The target is a bacterial oxidoreductase of the aldo/keto reductase family: MRHVVSLYNGIEMPLVGLGVFKTNDQKEMDNAVRYALEAGYRSFDTAQMYQNEHILGESLRRLDIVRSDVFLTSKLDNPNQGYDKALLSFEESLRKLKTDYLDLFLIHWPGQKRSRLIESWRALERLHKEGRIRAIGVSNCMKRHLQWMAEDCDVMPAVNQIERHPLLNQNGLAQWCTQRGIQVEAWGPLVRGSFDFPQIREMAARYGKTPAQIILRWNVQSGYAVIPKSVHRDRIFENIDLFDFALDEADMRAIDAMDTGGRTSFDPETFDF

The starting design is a 76-residue minibinder: MSESERLLEELRREFVEAWEAYKEAKARASSPEERKEAMKRFTSRLMSAFKRLKERSNEETAKEGWHMMFEFFDRH

Predicted structure:
């Protein structure tokens, strides 16, 4: 994969990764990973919460992947937050994924308990220092959560993975992160399947692309990584075919203007566990 | 059925009720603000139901309830 971004510590992260949420069948995962590698993906995003790390790990083993050729991400599940719990569950993730290190490990949700978030992050800082994780980051963190970490911790997140799509672009947060060397990665870019927007369809026709490609390109062209999810070969190939066109400035602004604050999931400012 | 199974079945029923109310509110919504408020009420009801289960259950059942809430929300 030649389309990467450099994290602040020099690690290269592919701009397009395969999200494997809800891929819980071994044969289905084997096929999705094979299609993704064929299409040029070199980044895979899972989580402890998805309960499929062992399935993804087995697929990578079956395909005889050179470990250093892929960028592998997992995430600390909410019940596993806390210093000791994070350390223990990380070892379990490595065992399931059949690897001795991760490229990126994220705290999945910040919650509302400052001390729990900080203790979880200190575990990730230790694992990072020990070389077990090449880059450490967070997901669903707002400015408030990141400021807690800036005040109490030694290492700032390399990545913040957030919900980002035309109805919820979070440009203020994304710019705030970028200014501080925190790479934004968009989850849910295709609006949980509700992405049939007239403006996007019109653009797709003009550019000779699909509505999904327009939205994914908008994210990437804004400077953000994406992790679209599919197990279907045609979608997997389509979702990475983003680098033979560019949206003009007016179209980028038009997509930015579609924002309604339309979250499709929990609000990180209030969600706790 | 066990107490854990009973508590988890109650949680699922509360999720279904919250979802049905959300669908009705979304259908009546005439603005982005109303749709956003409908989603906020839905996620608040899911969180409240999970919190009640967590207070009444052991750690393993609470973890299962958490995964059930995540799966329910993502499916709907």
């Amino acid at each position: 994969m030649r389309h990467v971004v450099s994290l602040y510590n020099g690690i290269e992260m592919p701009l397009v990764g395969l999200g494997v949420f809800k891929t819980n069948d071994q044969k289905e995962m084997d096929n999705a990973v094979r299609y993704a590698l064929e299409a040029g993906y070199r980044s895979f995003d899972t989580a402890q919460m998805y309960q499929n790390e062992h399935i993804l790990g087995e697929s990578l083993r079956r395909l005889d992947i050179v470990r250093s050729d892929v960028f592998l991400t997992s995430k600390l599940d909410n019940p596993n937050q806390g210093y000791d719990k994070a350390l223990l569950s990380f070892e379990e993730s490595l065992r399931k994924l059949k690897t001795d290190y991760l490229d990126l490990f994220l705290i999945h949700w910040p919650g509302q308990k400052r001390s729990r978030l900080i203790e979880s992050w200190r575990a990730l800082e230790r694992l990072h220092k020990e070389g077990r994780i090449r880059a450490i980051g967070v997901s669903n963190c707002m400015k408030r959560h990141l400021q807690w970490m800036a005040e109490d911790c030694d290492v700032m997140p390399a990545v913040n993975q957030i919900e980002r799509h035309p109805l919820l672009n979070q440009n203020g947060l994304a710019q705030w992160c970028t200014q501080r060397g925190i790479q934004v990665e968009a989850w849910g870019p295709l609006v949980r399947g509700s992405f049939d927007f007239p403006q996007i369809r019109e653009m797709a026709a003009r550019y000779g692309k699909t509505p999904a490609q327009i939205i994914l390109r908008w994210n990437v062209q804004s400077g953000y990584a994406v992790i679209p999810k599919s197990v279907h070969r045609d979608r997997i190939f389509e979702n990475i075919d983003l680098f033979d066109f560019a949206l003009d400035e007016a179209d980028m602004r038009a997509i930015d203007a579609m924002d309604t604050g339309g979250r499709t999931s929990f609000d990180p400012e209030t969600f706790d566990f | 059925m066990s107490e854990s199974e009973r508590l988890l079945e109650e949680l699922r029923r509360e999720f279904v009720e919250a979802w049905e109310a959300y669908k009705e509110a979304k259908a009546r919504a005439s603005s982005p603000e109303e749709r956003k408020e409908a989603m906020k009420r839905f996620t608040s009801r899911l969180m409240s139901a999970f919190k009640r289960l967590k207070e009444r259950s052991n750690e393993e059942t609470a973890k299962e309830g958490w995964h059930m809430m995540f799966e329910f929300f993502d499916r709907h």

The site consists mostly of target loops. The binder's second helix lies along the stretch from Thr260 to Phe271. Its third helix shares the target's Phe266 and Phe271 and also reaches Phe21, Met49, Asp77 to Pro79, Lys85 and Arg192. All structures and binding outcomes here are computed, not measured. The starting design is the first lead.

## Variant 1: both interface helices

With Met39 to Phe, Glu59 to Thr, Met69 to Asn and Phe73 to Trp, predicted binding is far worse. No reliable pose emerges. The mutations replace the partner of the target's Lys85 and alter the packing along its Thr264 to Phe266. Polar Asn69 plausibly suits the target's Phe266 and Phe271 less than methionine does, but no single cause can be assigned.

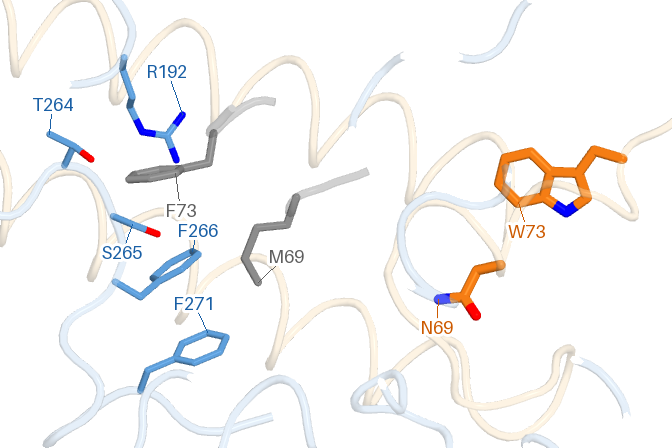
Phe73 to Trp and Met69 to Asn are laid onto the earlier pose near target Thr264, Phe266 and Phe271, with old side chains gray, new ones orange and target residues blue. Throughout, dashed lines are the polar contacts of just the one model drawn; only those that persist from model to model count as bonds in the text.

## Variant 2: mostly helix 2

Pro32 to Leu, Lys36 to Glu, Met47 to Gln and Glu59 to Gln make for a worse predicted binder. Leu32 loses the contact with the target's Thr260, and Gln59 the salt bridge to its Lys85. Glu36 hydrogen-bonds to Thr260, while Gln47 gives up the target's Phe266, keeps Phe271 and bonds to the Asp272 backbone. The new hydrogen bonds evidently do not compensate for the rest.

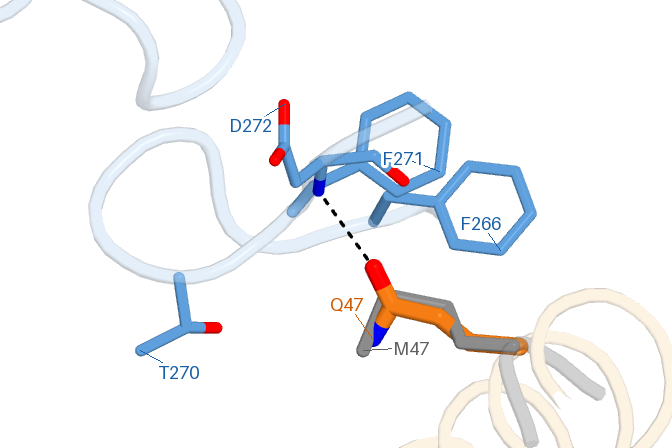
Met47 to Gln is shown with target Phe266, Phe271 and Asp272.

## Variant 3: position 43

Thr43 to Val leaves the binder far less likely to stick, by prediction, and without a credible pose. This helix 2 threonine packs against the target's Phe266. Valine is nearly the same shape, with a methyl replacing the hydroxyl, so that contact does not explain the drop.

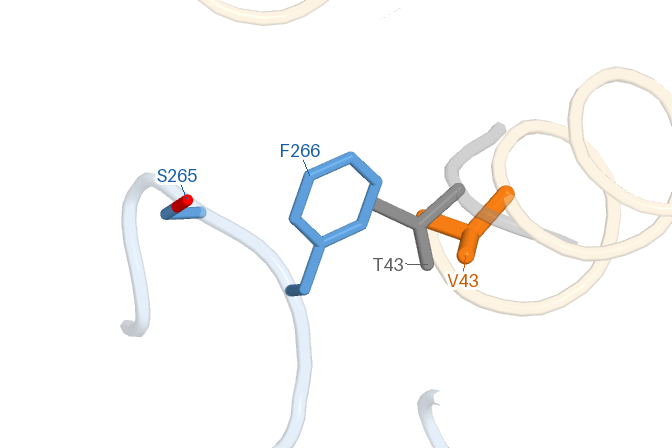
Thr43 to Val is shown beside target Ser265 and Phe266.

## Variant 4: two aromatics and two charges

The variant with Pro32 to Arg, Glu59 to Lys, Phe70 to Leu and Phe73 to Tyr is predicted to bind far worse. It cannot be placed with confidence. Lys59 would face a like charge in the target's Lys85, Leu70 offers less surface to its Phe21, Met49 and Tyr50, and Tyr73 adds a hydroxyl near its Thr264 to Phe266. Any of these could contribute.

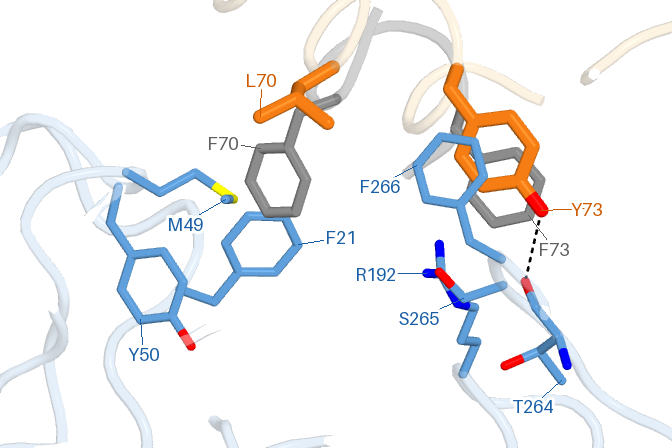
Phe73 to Tyr and Phe70 to Leu are shown with target Phe21, Met49, Tyr50 and Phe266.

## Variant 5: positions 39, 66 and 74

Met39 to Glu, Trp66 to Tyr and Asp74 to Tyr give a far worse predicted binder. Again the pose is unresolved. Tyr74 cannot keep the salt bridge to the target's Arg192, and Glu39 puts a charge where methionine packs on its Thr264. Tyr66 replaces a ring that touches the target's Met49, Asn78, Pro79 and Phe271, but its own effect cannot be separated.

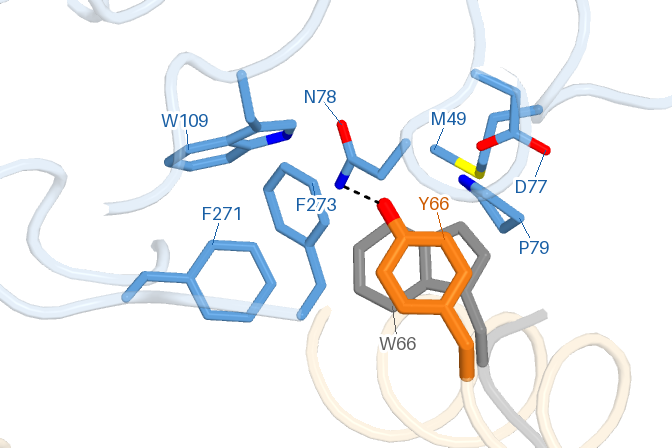
Trp66 to Tyr is shown with target Met49, Asp77, Asn78, Pro79 and Phe271.

## Variant 6: position 66

Trp66 to His makes the modelled binder far stickier, and this variant becomes the current lead. The smaller helix 3 ring stays against the target's Asn78 and Pro79, leaves Met49 and Phe271, and hydrogen-bonds to Asn78 instead of Asp77. The binder's His67 also loses its bond to Asp77.

One turn along, the binder's Phe70 leaves the target's Phe21 and gains Trp109, Phe266 and Phe271. A reasonable inference is that histidine suits the polar loop while freeing room for Phe70 to settle among these aromatics.

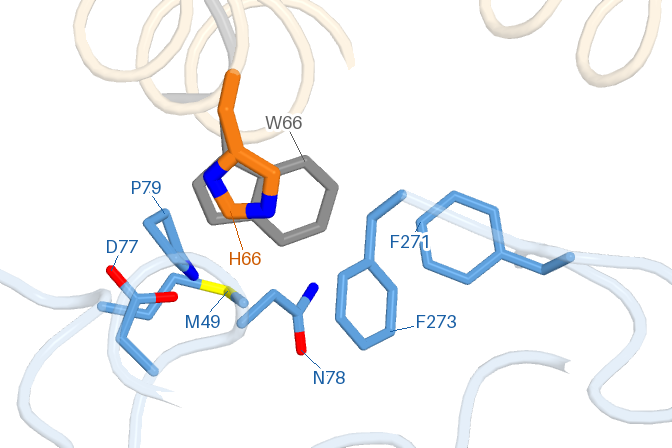
Trp66 to His is shown with target Asp77, Asn78, Pro79 and Phe271.

## Variant 7: helix 2 and the loops

With Ser30 to Gly, Pro32 to Tyr, Met47 to Gln and His76 to Ser, predicted binding is better, and all four mutations enter the current lead. Tyr32 keeps the contact with the target's Thr260. Gln47 retains Phe271 and adds a hydrogen bond to the Asp272 backbone. Gly30 has no lasting contact, and Ser76 only grazes the target. The new bond is a plausible contributor, although Gln47 also appears in the weaker variant 2.

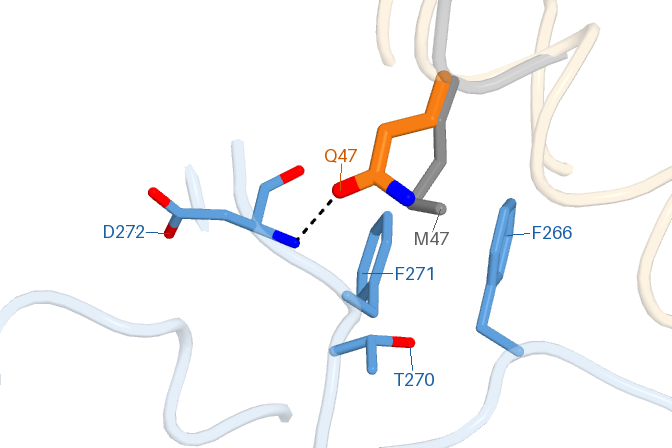
Met47 to Gln is shown near target Phe271 and Asp272.

## Variant 8: positions 32, 39, 42 and 73

Tyr32 to Glu, Met39 to Leu, Phe42 to Tyr and Phe73 to Gly make for a far worse predicted binder. The pose changes, with Glu32 and Gly73 off the target and Leu39 and Tyr42 around its Ala254. Glycine removes the side chain that covers the target's Thr264 to Phe266 and tends to destabilize helices, which may help explain the move.

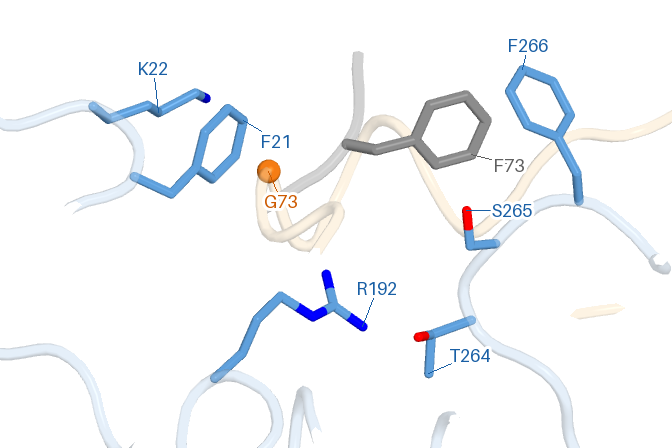
Phe73 to Gly is shown with target Thr264, Ser265 and Phe266.

## Variant 9: position 4

Ser4 to Gly leaves the binder about as sticky in the prediction, and it is not kept. Neither residue engages the target from this helix 1 position. The binder's Phe50 loses its contact with the target's Phe273, at no evident cost.

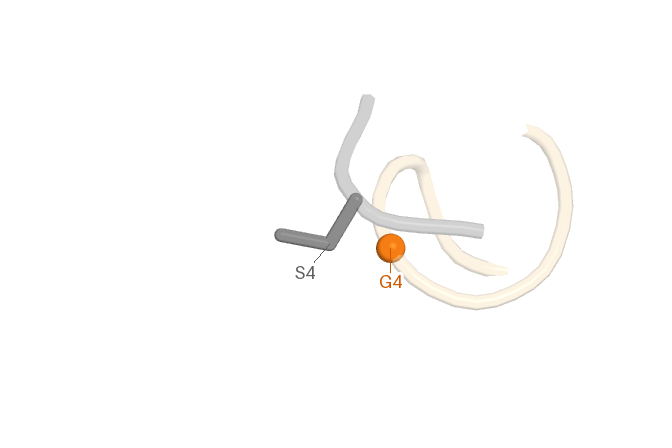
Ser4 to Gly is shown, with no target residue close enough to draw.

## Variant 10: lysine at 47

The Gln47 to Lys variant is predicted to bind worse. Lysine packs against the target's Phe266 and Phe271 but loses the bond to the Asp272 backbone, possibly because its amine cannot accept a hydrogen bond. Elsewhere, the binder's Ser76 gains a bond to the target's Tyr50, and its Phe50 comes away from Phe273.

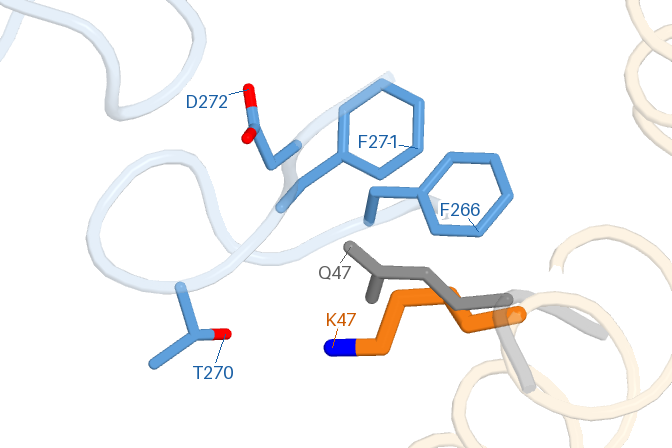
Gln47 to Lys is shown with target Phe266, Phe271 and Asp272.

## Variant 11: mostly helix 3

Lys54 to Asn, Met69 to Phe, Glu71 to Asp and Phe73 to His give a far worse predicted binder. No dependable pose is found. Asn54 may be too short to reach the target's Phe273 backbone, while rigid Phe69 and polar His73 both alter the packing around its Phe266. Glu71 bonds to the target's Lys22 through backbone, so the effect of shortening it is unclear.

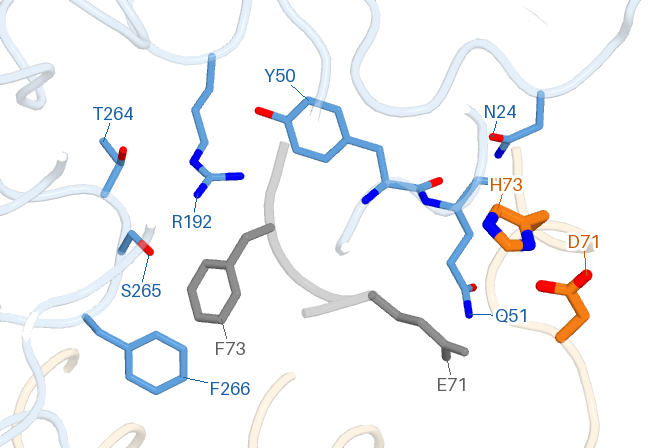
Phe73 to His and Glu71 to Asp are laid onto the earlier pose near target Gln51, Arg192 and Phe266.

## Variant 12: positions 32, 67, 69 and 75

Tyr32 to His, His67 to Leu, Met69 to Arg and Arg75 to Gln render the modelled binder less sticky. It adopts a different pose. His32 leaves the target's Thr260, and Leu67 cannot make histidine's hydrogen bonds to its Gln51 and Asp77. Arg69 abandons the target's Phe266 and Phe271 for a salt bridge with Asp256, and position 75 leaves Phe21, Tyr50 and Trp187 for Lys143. A charge at 69 may fit the aromatic patch poorly, though it is not tested alone.

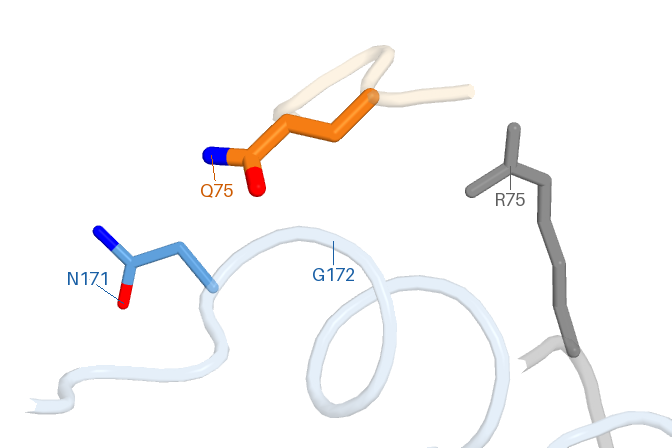
Arg75 to Gln is shown near target Asn171 and Gly172, with the old binder laid onto the new pose.

## Variant 13: positions 51, 63 and 73

With Lys51 to Leu, Lys63 to Ala and Phe73 to Leu, predicted binding is better, and this becomes the current lead. Leu51 packs against the target's Phe273, where lysine has no stable contact, and the binder's Lys54 now packs there too. Ala63 still touches the target's Pro79, and Leu73 keeps Ser265 and Phe266 while releasing Thr264 and Lys22. Fuller coverage of Phe273 may explain the gain, though the mutations share the credit. The salt bridge from the binder's Glu59 to Lys85 disappears, so it seems dispensable here.

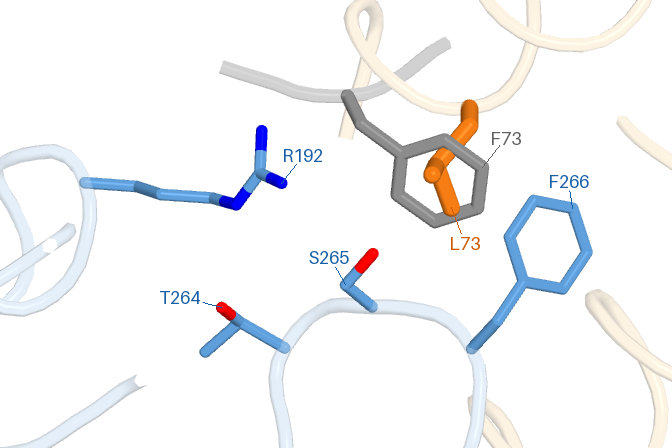
Phe73 to Leu is shown with target Thr264, Ser265 and Phe266.

## Variant 14: glutamate at 47

Gln47 to Glu makes for an essentially unchanged predicted binder, so the current lead keeps glutamine. Glutamate preserves both the packing on the target's Phe271 and the bond to its Asp272 backbone. This suggests that an accepting oxygen at this reach matters more than neutrality.

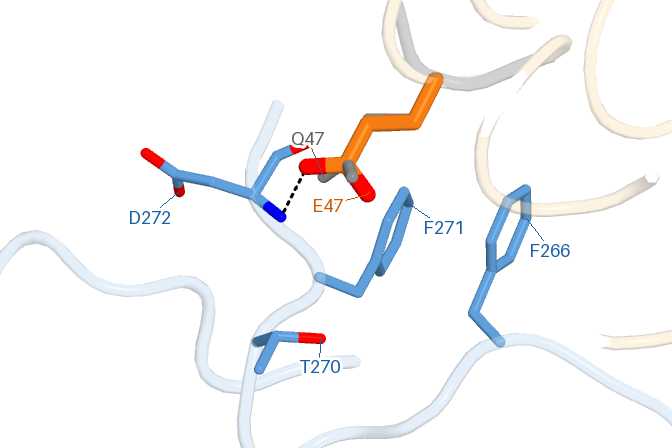
Gln47 to Glu is shown with target Phe271 and Asp272.

## Variant 15: phenylalanine at 47

Gln47 to Phe leaves the modelled binder less sticky and is not kept. The ring packs on the target's Phe271 and Asp272 but cannot make the backbone hydrogen bond, and the binder's Leu51 loses Phe273. As with lysine, packing appears not to replace that bond.

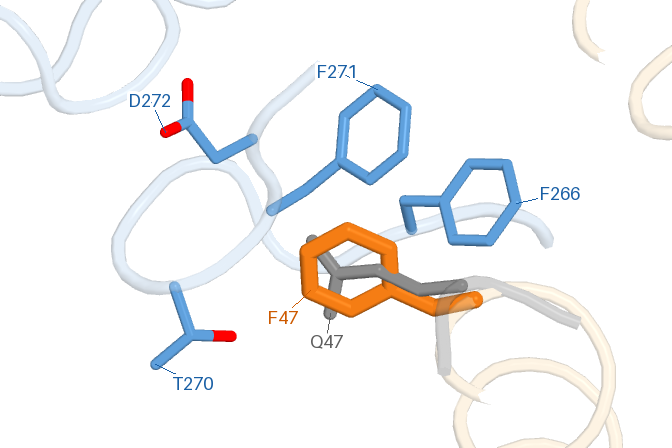
Gln47 to Phe is shown with target Phe271 and Asp272.

## What the target wants

The best design is variant 13, which also carries the mutations of variants 6 and 7: MSESERLLEELRREFVEAWEAYKEAKARAGSYEERKEAMKRFTSRLQSAFLRLKERSNEETAAEGHHMMFEFLDRS

It is predicted to bind far better than the starting design, with a confidently modelled interface.

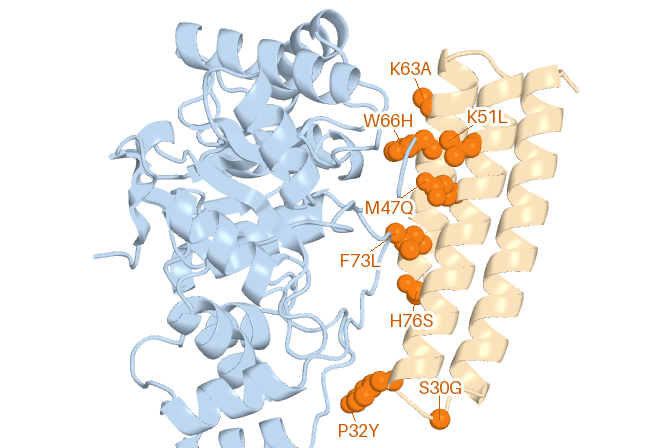
The final complex shows the target in pale blue, the binder in pale orange and the side chains that differ from the start as orange spheres.

The predictions favor nonpolar cover for the target's Phe266, Phe271 and Phe273. The binder's Leu46, Met69, Phe70 and Leu73 gather around Phe266, with Phe70 also reaching Met49, Trp109 and Phe271, while Phe50 and Leu51 cover Phe273. Tyr32 and Met39 rest on the target's Thr260 and Thr264.

Around this core, the predictions favor well-placed polar groups on the binder: histidine rather than tryptophan at 66 for the target's Asn78, glutamine or glutamate at 47 for its Asp272 backbone, and threonine at 43. The best design also keeps Lys54 bonded to the target's Phe273 backbone, His67 to its Gln51, and Asp74 paired with its Arg192.

The clearest substitutions to avoid are valine at 43 and lysine or phenylalanine at 47. Replacing Met39, Met69 or Asp74, or putting glycine, histidine, tyrosine or tryptophan at 73, also accompanies weaker predicted binding, but only in combination with other mutations.